The surface this nanobody covers is mostly helical, with exposed hydrophobic side chains lying among polar and acidic ones and short stretches of loop alongside. It belongs to a VapC family toxin from a type II toxin-antitoxin system of Bacteroidota. All structures and outcomes here are computed, and no experiment backs them.

Target sequence: MGTQYLIDTNTVIEFLGGTLPPGGSIWVQNVINNNSHYLSVINQIELLSYNGSASENQILLDFIAATNVLSLTDDVVQKTINLRKQYKIKLPDAIIAATALVYDLTLVTRNISDFQKIESLVCINAHEQVE

Starting nanobody: QVQLQESGGGLVQAGGSLRLSCAGSGRFSESYIIAWFRQAPGKEREFVSSIFLLIGSTVYRDSVKGRFTIARDNAANAVYLQMNSLKPEDTAVYYCAASRFFEGRRYWGQGTQVTVSS

The two are predicted to dock like this:
Amino acid sequence: MGTQYLIDTNTVIEFLGGTLPPGGSIWVQNVINNNSHYLSVINQIELLSYNGSASENQILLDFIAATNVLSLTDDVVQKTINLRKQYKIKLPDAIIAATALVYDLTLVTRNISDFQKIESLVCINAHEQVE
Amino acid sequence: QVQLQESGGGLVQAGGSLRLSCAGSGRFSESYIIAWFRQAPGKEREFVSSIFLLIGSTVYRDSVKGRFTIARDNAANAVYLQMNSLKPEDTAVYYCAASRFFEGRRYWGQGTQVTVSS
């Protein structure tokens, strides 16, 4: 019955970097502690493309290893195609939205405006969460 | 700017133990990564261990895994490095470093000498 979340790259960066408001940071921590967090393959690529210190790189590897990273399945690919036929949406964003829709996940993003046109997609912003 | 103060260095016989401590000028933000580096004479400064305070993630150089432990000491508002089974090869000046995740800028302590005699 609990909500499951697809966490976008910027939210992960803001959580790890300490730039979320205190309520948002606690909320994200609870989602992680409840094992309710997922990443798309786009989010994995974006995070691991960061060229950081050895410590930072290992922290990101460990974070991703502890997370459920969702594959580009045939269902996700087909949904991505349909979304791009229906909406003006960039390919990476279409894959993220399609992943959330296929797996019935709430998308956690600060960039609501890019996704709000997709009526079936539930989006929330971690900055606005209170705990 | 964070100011860091190392303590706990000294002379110890091979097989012995030392505990290094790194205290900040103020409370460390949870977003800090606290790391230990070391530099032996004539060598490049090398990573030893780190802890990410937010989630407690630790990283160790392979050569120190199982012998060294990094941890936060909440009571002392410090990060320590417990060094066991010390070898002459561990002889170096040990430096504490602090950085915020994703920020790139690193703040350094002045260093503390560790000497391991055979």

Residues are numbered sequentially along each chain, without an antibody numbering scheme. Each mutant is made from, and compared with, the best design so far, called the parent sequence.

How do E to L at position 30 and S to T at position 57 together affect predicted binding strength? It increases. In CDR2, S57 only grazes the target's I59 and D62, whereas T57 rests against Q58, I59 and D62 and hydrogen-bonds to D62. Threonine adds a methyl group while keeping a hydroxyl, which plausibly suits this partly polar helix face. Position 30, in CDR1, makes no steady contact either way, and the binder's S31 loses contact with the target's G17. Neither change is tested alone, so the credit cannot be divided. Both enter the parent sequence.

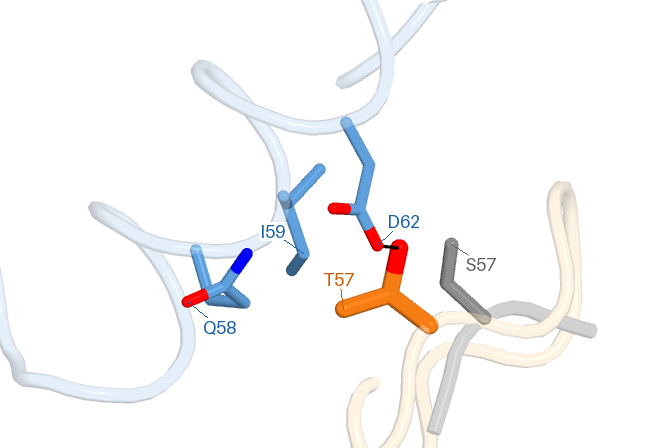
S to T at position 57 is shown beside target Q58, I59 and D62, with the old side chain gray, the new one orange and target residues blue. In every panel, a dashed line is a polar contact in that particular model; the text follows the consensus of the predictions, so the two can differ.

Is I to V at position 55 predicted to improve binding, or to be a liability? It is a serious liability. I55, in CDR2, lightly brushes the target's I59, D62 and F63, and with valine the nanobody cannot be placed reliably. The missing carbon may help cover that hydrophobic edge, though such light contacts hardly explain so large a loss.

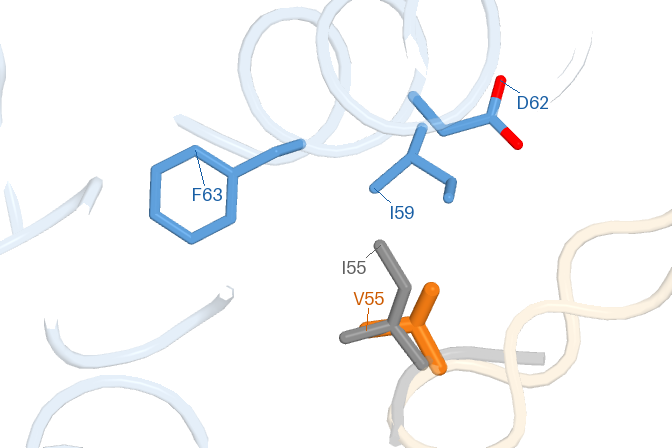
I to V at position 55 is overlaid on the parent pose near target I59, D62 and F63.

Is the mutant with T to V at position 57 worth synthesizing for tighter binding? No, it is predicted to bind far worse. Valine still touches the target's I59 and D62, but the contact with Q58 and the hydrogen bond to D62 are gone. Since valine and threonine have nearly the same shape, the hydroxyl is probably what matters beside this carboxylate.

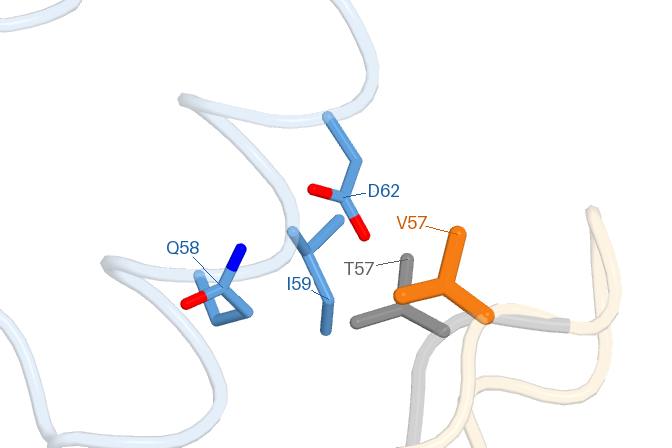
T to V at position 57 is shown with target Q58, I59 and D62.

Does the mutant with F to S at position 101 and E to D at position 103 class as affinity-enhancing, affinity-reducing or neutral? It is predicted to be strongly affinity-reducing. In the parent's CDR3, F101 lies against the target's L16, E56, I59 and L60, while E103 only skims E56. The mutant finds no dependable binding position. Losing the ring from a largely hydrophobic site is the likelier cause, but the pair leaves that unproven.

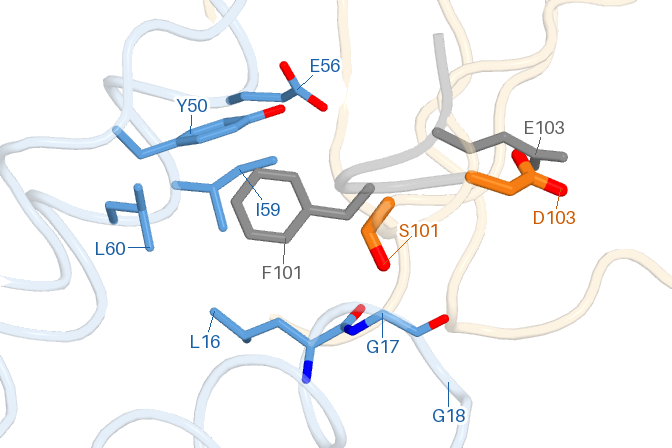
F to S at position 101 and E to D at position 103 are overlaid on the parent pose near target L16, E56, I59 and L60.

With F to K at position 101, does the mutant gain or lose affinity relative to the parent sequence? It loses a great deal of predicted affinity, and no trustworthy complex emerges. Lysine might seem a partner for the target's E56, but the phenylalanine it replaces also meets L16, I59 and L60. A flexible, charged chain is presumably a poor substitute for a ring among those nonpolar residues.

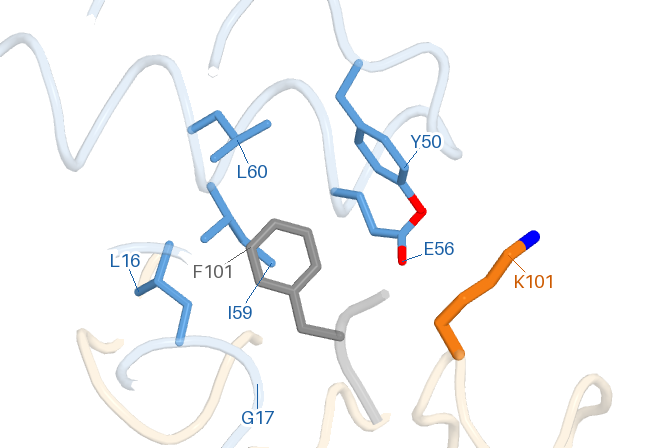
F to K at position 101 is overlaid on the parent pose among target L16, E56, I59 and L60.

Is I to S at position 33 likely to gain or lose affinity for the target? It is predicted to lose heavily. I33, in CDR1, leans on the target's I59, as do the binder's F52 and F101. With serine, the nanobody's placement becomes uncertain. A small polar side chain probably leaves a gap in this hydrophobic cluster.

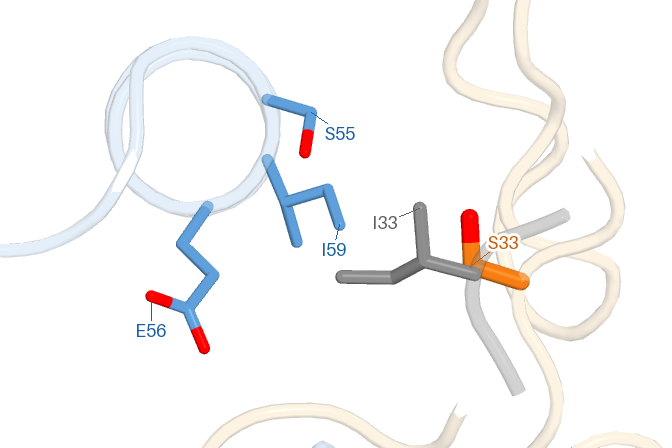
I to S at position 33 is shown near target S55, E56 and I59.

What impact does S to T at position 31 have on binding strength? Predicted strength is essentially unaffected. S31, in CDR1, makes only glancing contact with the target's L16, G17 and G18, while T31 settles against the two glycines. That closer contact brings no clear benefit, perhaps because it lies at the rim of the site. The parent sequence keeps serine.

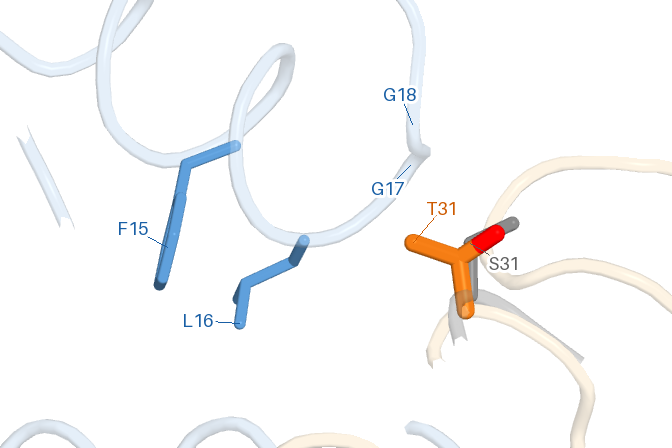
S to T at position 31 is shown beside target L16, G17 and G18.

Does T to L at position 57 help binding, or hurt it? It hurts predicted binding badly. Threonine contacts the target's Q58, I59 and D62, whereas the leucine mutant yields no credible arrangement. Like valine, leucine cannot offer D62 a side-chain hydrogen bond, and its greater bulk may also crowd the helix.

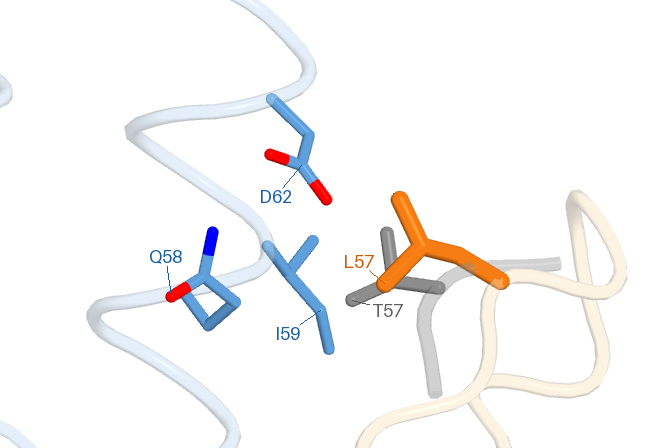
T to L at position 57 is shown with target Q58, I59 and D62.

If the goal is tighter binding, is R to P at position 100 worth making? No, binding is expected to be much weaker. R100, in CDR3, has only faint contact with the target's G17 and E56, yet the proline mutant cannot be positioned reliably. Those contacts explain little. Proline restricts the backbone and may distort the loop that presents F101 and F102, and losing a positive charge near E56 could also contribute.

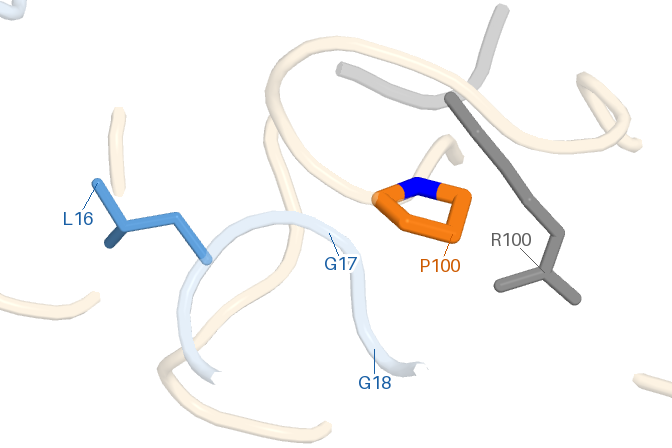
R to P at position 100 is shown near target L16, G17 and G18.

Taken together, are L to F at position 54 and F to N at position 101 affinity-enhancing, affinity-reducing or neutral? They are sharply affinity-reducing in the prediction, with no convincing complex. L54, in CDR2, normally sits against the target's F15 and L16, and a ring may fit there less well. Asparagine again puts a polar group where F101 meets L16, I59 and L60. Either change, or both, could be responsible.

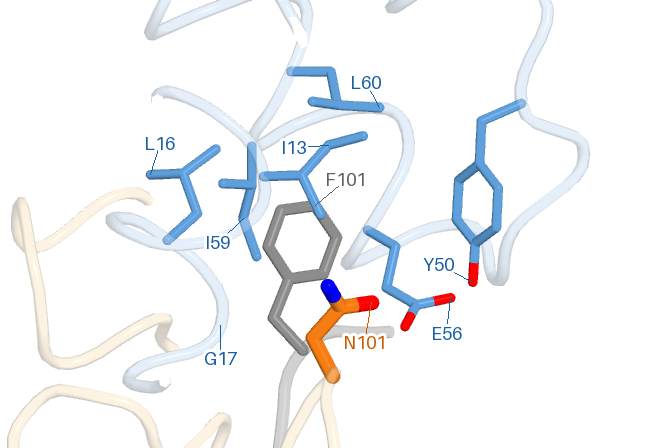
F to N at position 101 is overlaid on the parent pose among target L16, E56, I59 and L60.

Compared with the parent sequence, does F to L at position 102 gain or lose affinity? It gains predicted affinity. Leucine keeps this CDR3 position's contacts with the target's I13 and Y50 and its backbone hydrogen bond to E56, and now also nestles against E56. Elsewhere, the binder's S31 and F101 pick up contact with G17, and I33 with E56. A smaller side chain that is still hydrophobic may let the loops seat more closely. L102 joins the parent sequence.

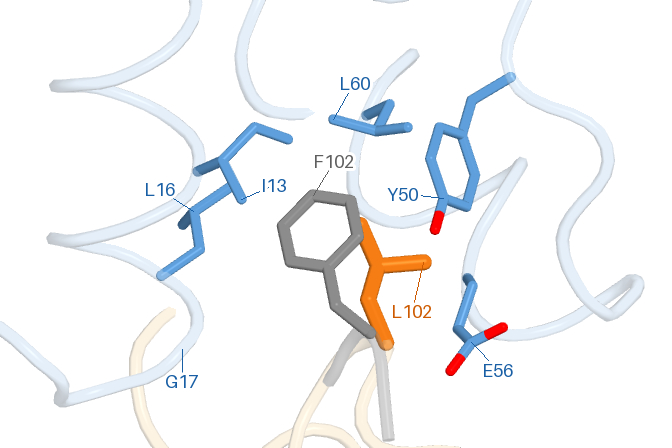
F to L at position 102 is shown with target I13, Y50 and E56.

Is the mutant with S to A at position 50 and L to Y at position 54 likely to gain or lose affinity? It is predicted to lose a lot. Alanine cannot make the hydrogen bond from the binder's S50, in CDR2, to the target's S55, and the nanobody shifts. Y54 leaves the F15 and L16 site, touching G18 and hydrogen-bonding to S25 instead. The binder's F52 trades L16 for S55 and E56, and I55 reaches L16, while S31 loses G17 and I33 loses I59. The new contacts apparently fail to repay those lost.

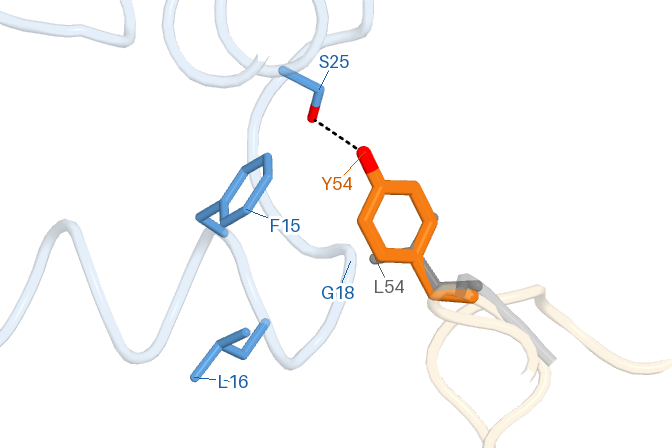
L to Y at position 54 is shown near target F15, L16, G18 and S25, with the parent overlaid on the mutant's pose.

What do I to L at position 33 and F to L at position 52 do to binding strength? Predicted strength falls steeply. In the parent, I33 touches the target's E56 and I59, and F52, in CDR2, spans L16 and I59. The mutant has no well-defined placement. Both replacements are hydrophobic, so shape seems to matter around I59, though the blame cannot be assigned to either one.

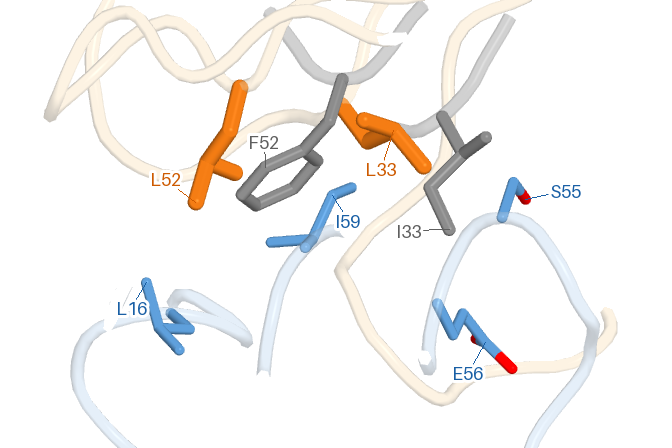
I to L at position 33 and F to L at position 52 are shown near target L16, E56 and I59.

Do T to S at position 57 and V to I at position 59 improve binding, or are they a liability? They are a predicted liability. S57 keeps the hydrogen bond to the target's D62 and the contact with I59, but lets go of Q58. At binder position 59, also in CDR2, isoleucine touches A54 and S55 where valine touched Q58. The binder's I33 also loses E56. The retained hydroxyl may explain why this loss is milder than with valine or leucine at 57, but the two changes cannot be separated.

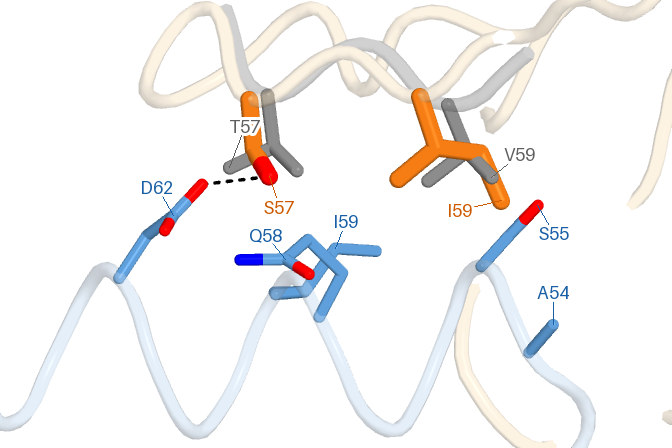
T to S at position 57 and V to I at position 59 are shown with target A54, S55, Q58, I59 and D62.

Is L to Y at position 54, on its own, worth synthesizing for tighter binding? No, it is predicted to bind worse. Tyrosine keeps the contacts with the target's F15 and L16 and reaches Q29, forming a hydrogen bond. The binder's V59 gains A54, while I33 loses E56. These contacts do not clearly explain the decline, though the larger ring may disturb the fit. The loss is smaller than when alanine also occupies position 50, which suggests that the S50 hydrogen bond helps hold the nanobody in place.

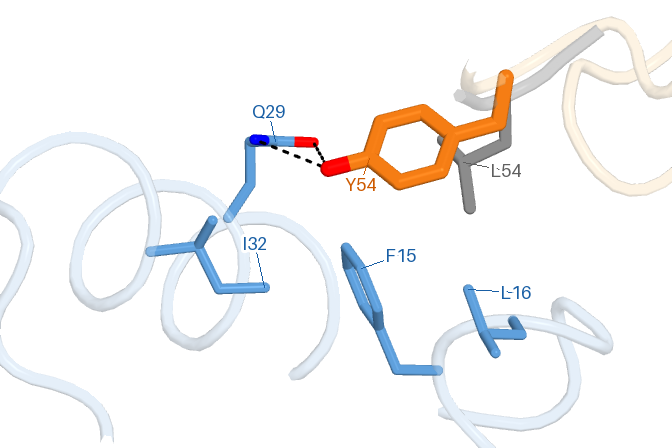
L to Y at position 54 is shown with target F15, L16 and Q29.

Would I to V at position 33 with F to E at position 101 be affinity-enhancing, affinity-reducing or neutral? The prediction is strongly affinity-reducing, with no reliable binding geometry. Valine shortens a side chain that touches the target's E56 and I59. Glutamate brings a negative charge to the spot where F101 meets L16, G17, I59, L60 and the likewise negative E56. That mismatch is a plausible cause, though neither change is isolated.

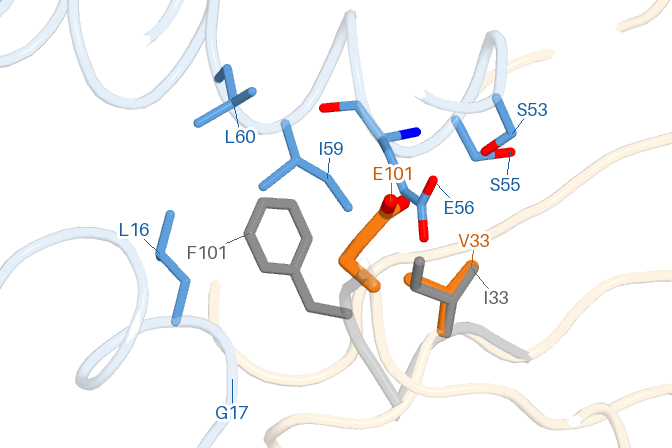
I to V at position 33 and F to E at position 101 are overlaid on the parent pose near target L16, E56, I59 and L60.

The best design overall carries E to L at position 30, S to T at position 57 and F to L at position 102. It is predicted to bind far better than the starting nanobody, with a confidently modelled interface.

Final nanobody: QVQLQESGGGLVQAGGSLRLSCAGSGRFSLSYIIAWFRQAPGKEREFVSSIFLLIGTTVYRDSVKGRFTIARDNAANAVYLQMNSLKPEDTAVYYCAASRFLEGRRYWGQGTQVTVSS

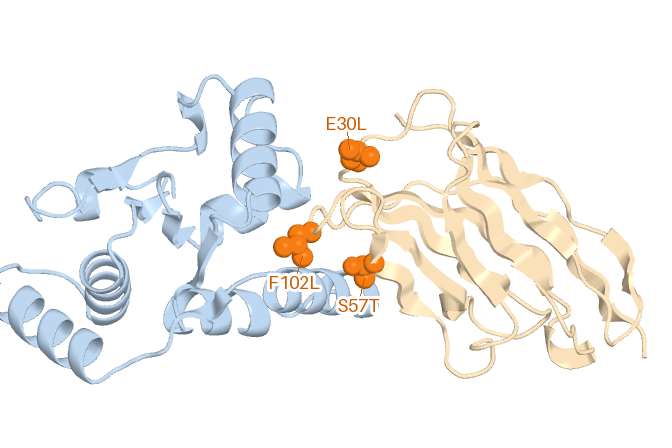
The final complex is shown with the target pale blue, the binder pale orange and side chains that differ from the start as orange spheres.

For this target, the predictions favor a closely fitted hydrophobic core around its L16, I59 and L60, supplied by the binder's I33, F52 and F101. Aliphatic side chains flank it: L54 against the target's F15 and L16, I55 against F63, and L102, preferred over phenylalanine, against I13 and Y50. The polar parts favor small hydroxyl-bearing residues, with binder T57 bonding to target D62 and binder S50 to target S55, while the backbone at 102 bonds to E56. Binder V59 covers target Q58, and position 31 accepts serine or threonine.

The predictions disfavor polar or charged replacements at 101, serine at 33, shortening I55, removing the hydroxyl at 57, proline at 100 and tyrosine at 54. Extra contacts at the rim, even a new hydrogen bond, do not by themselves improve predicted binding.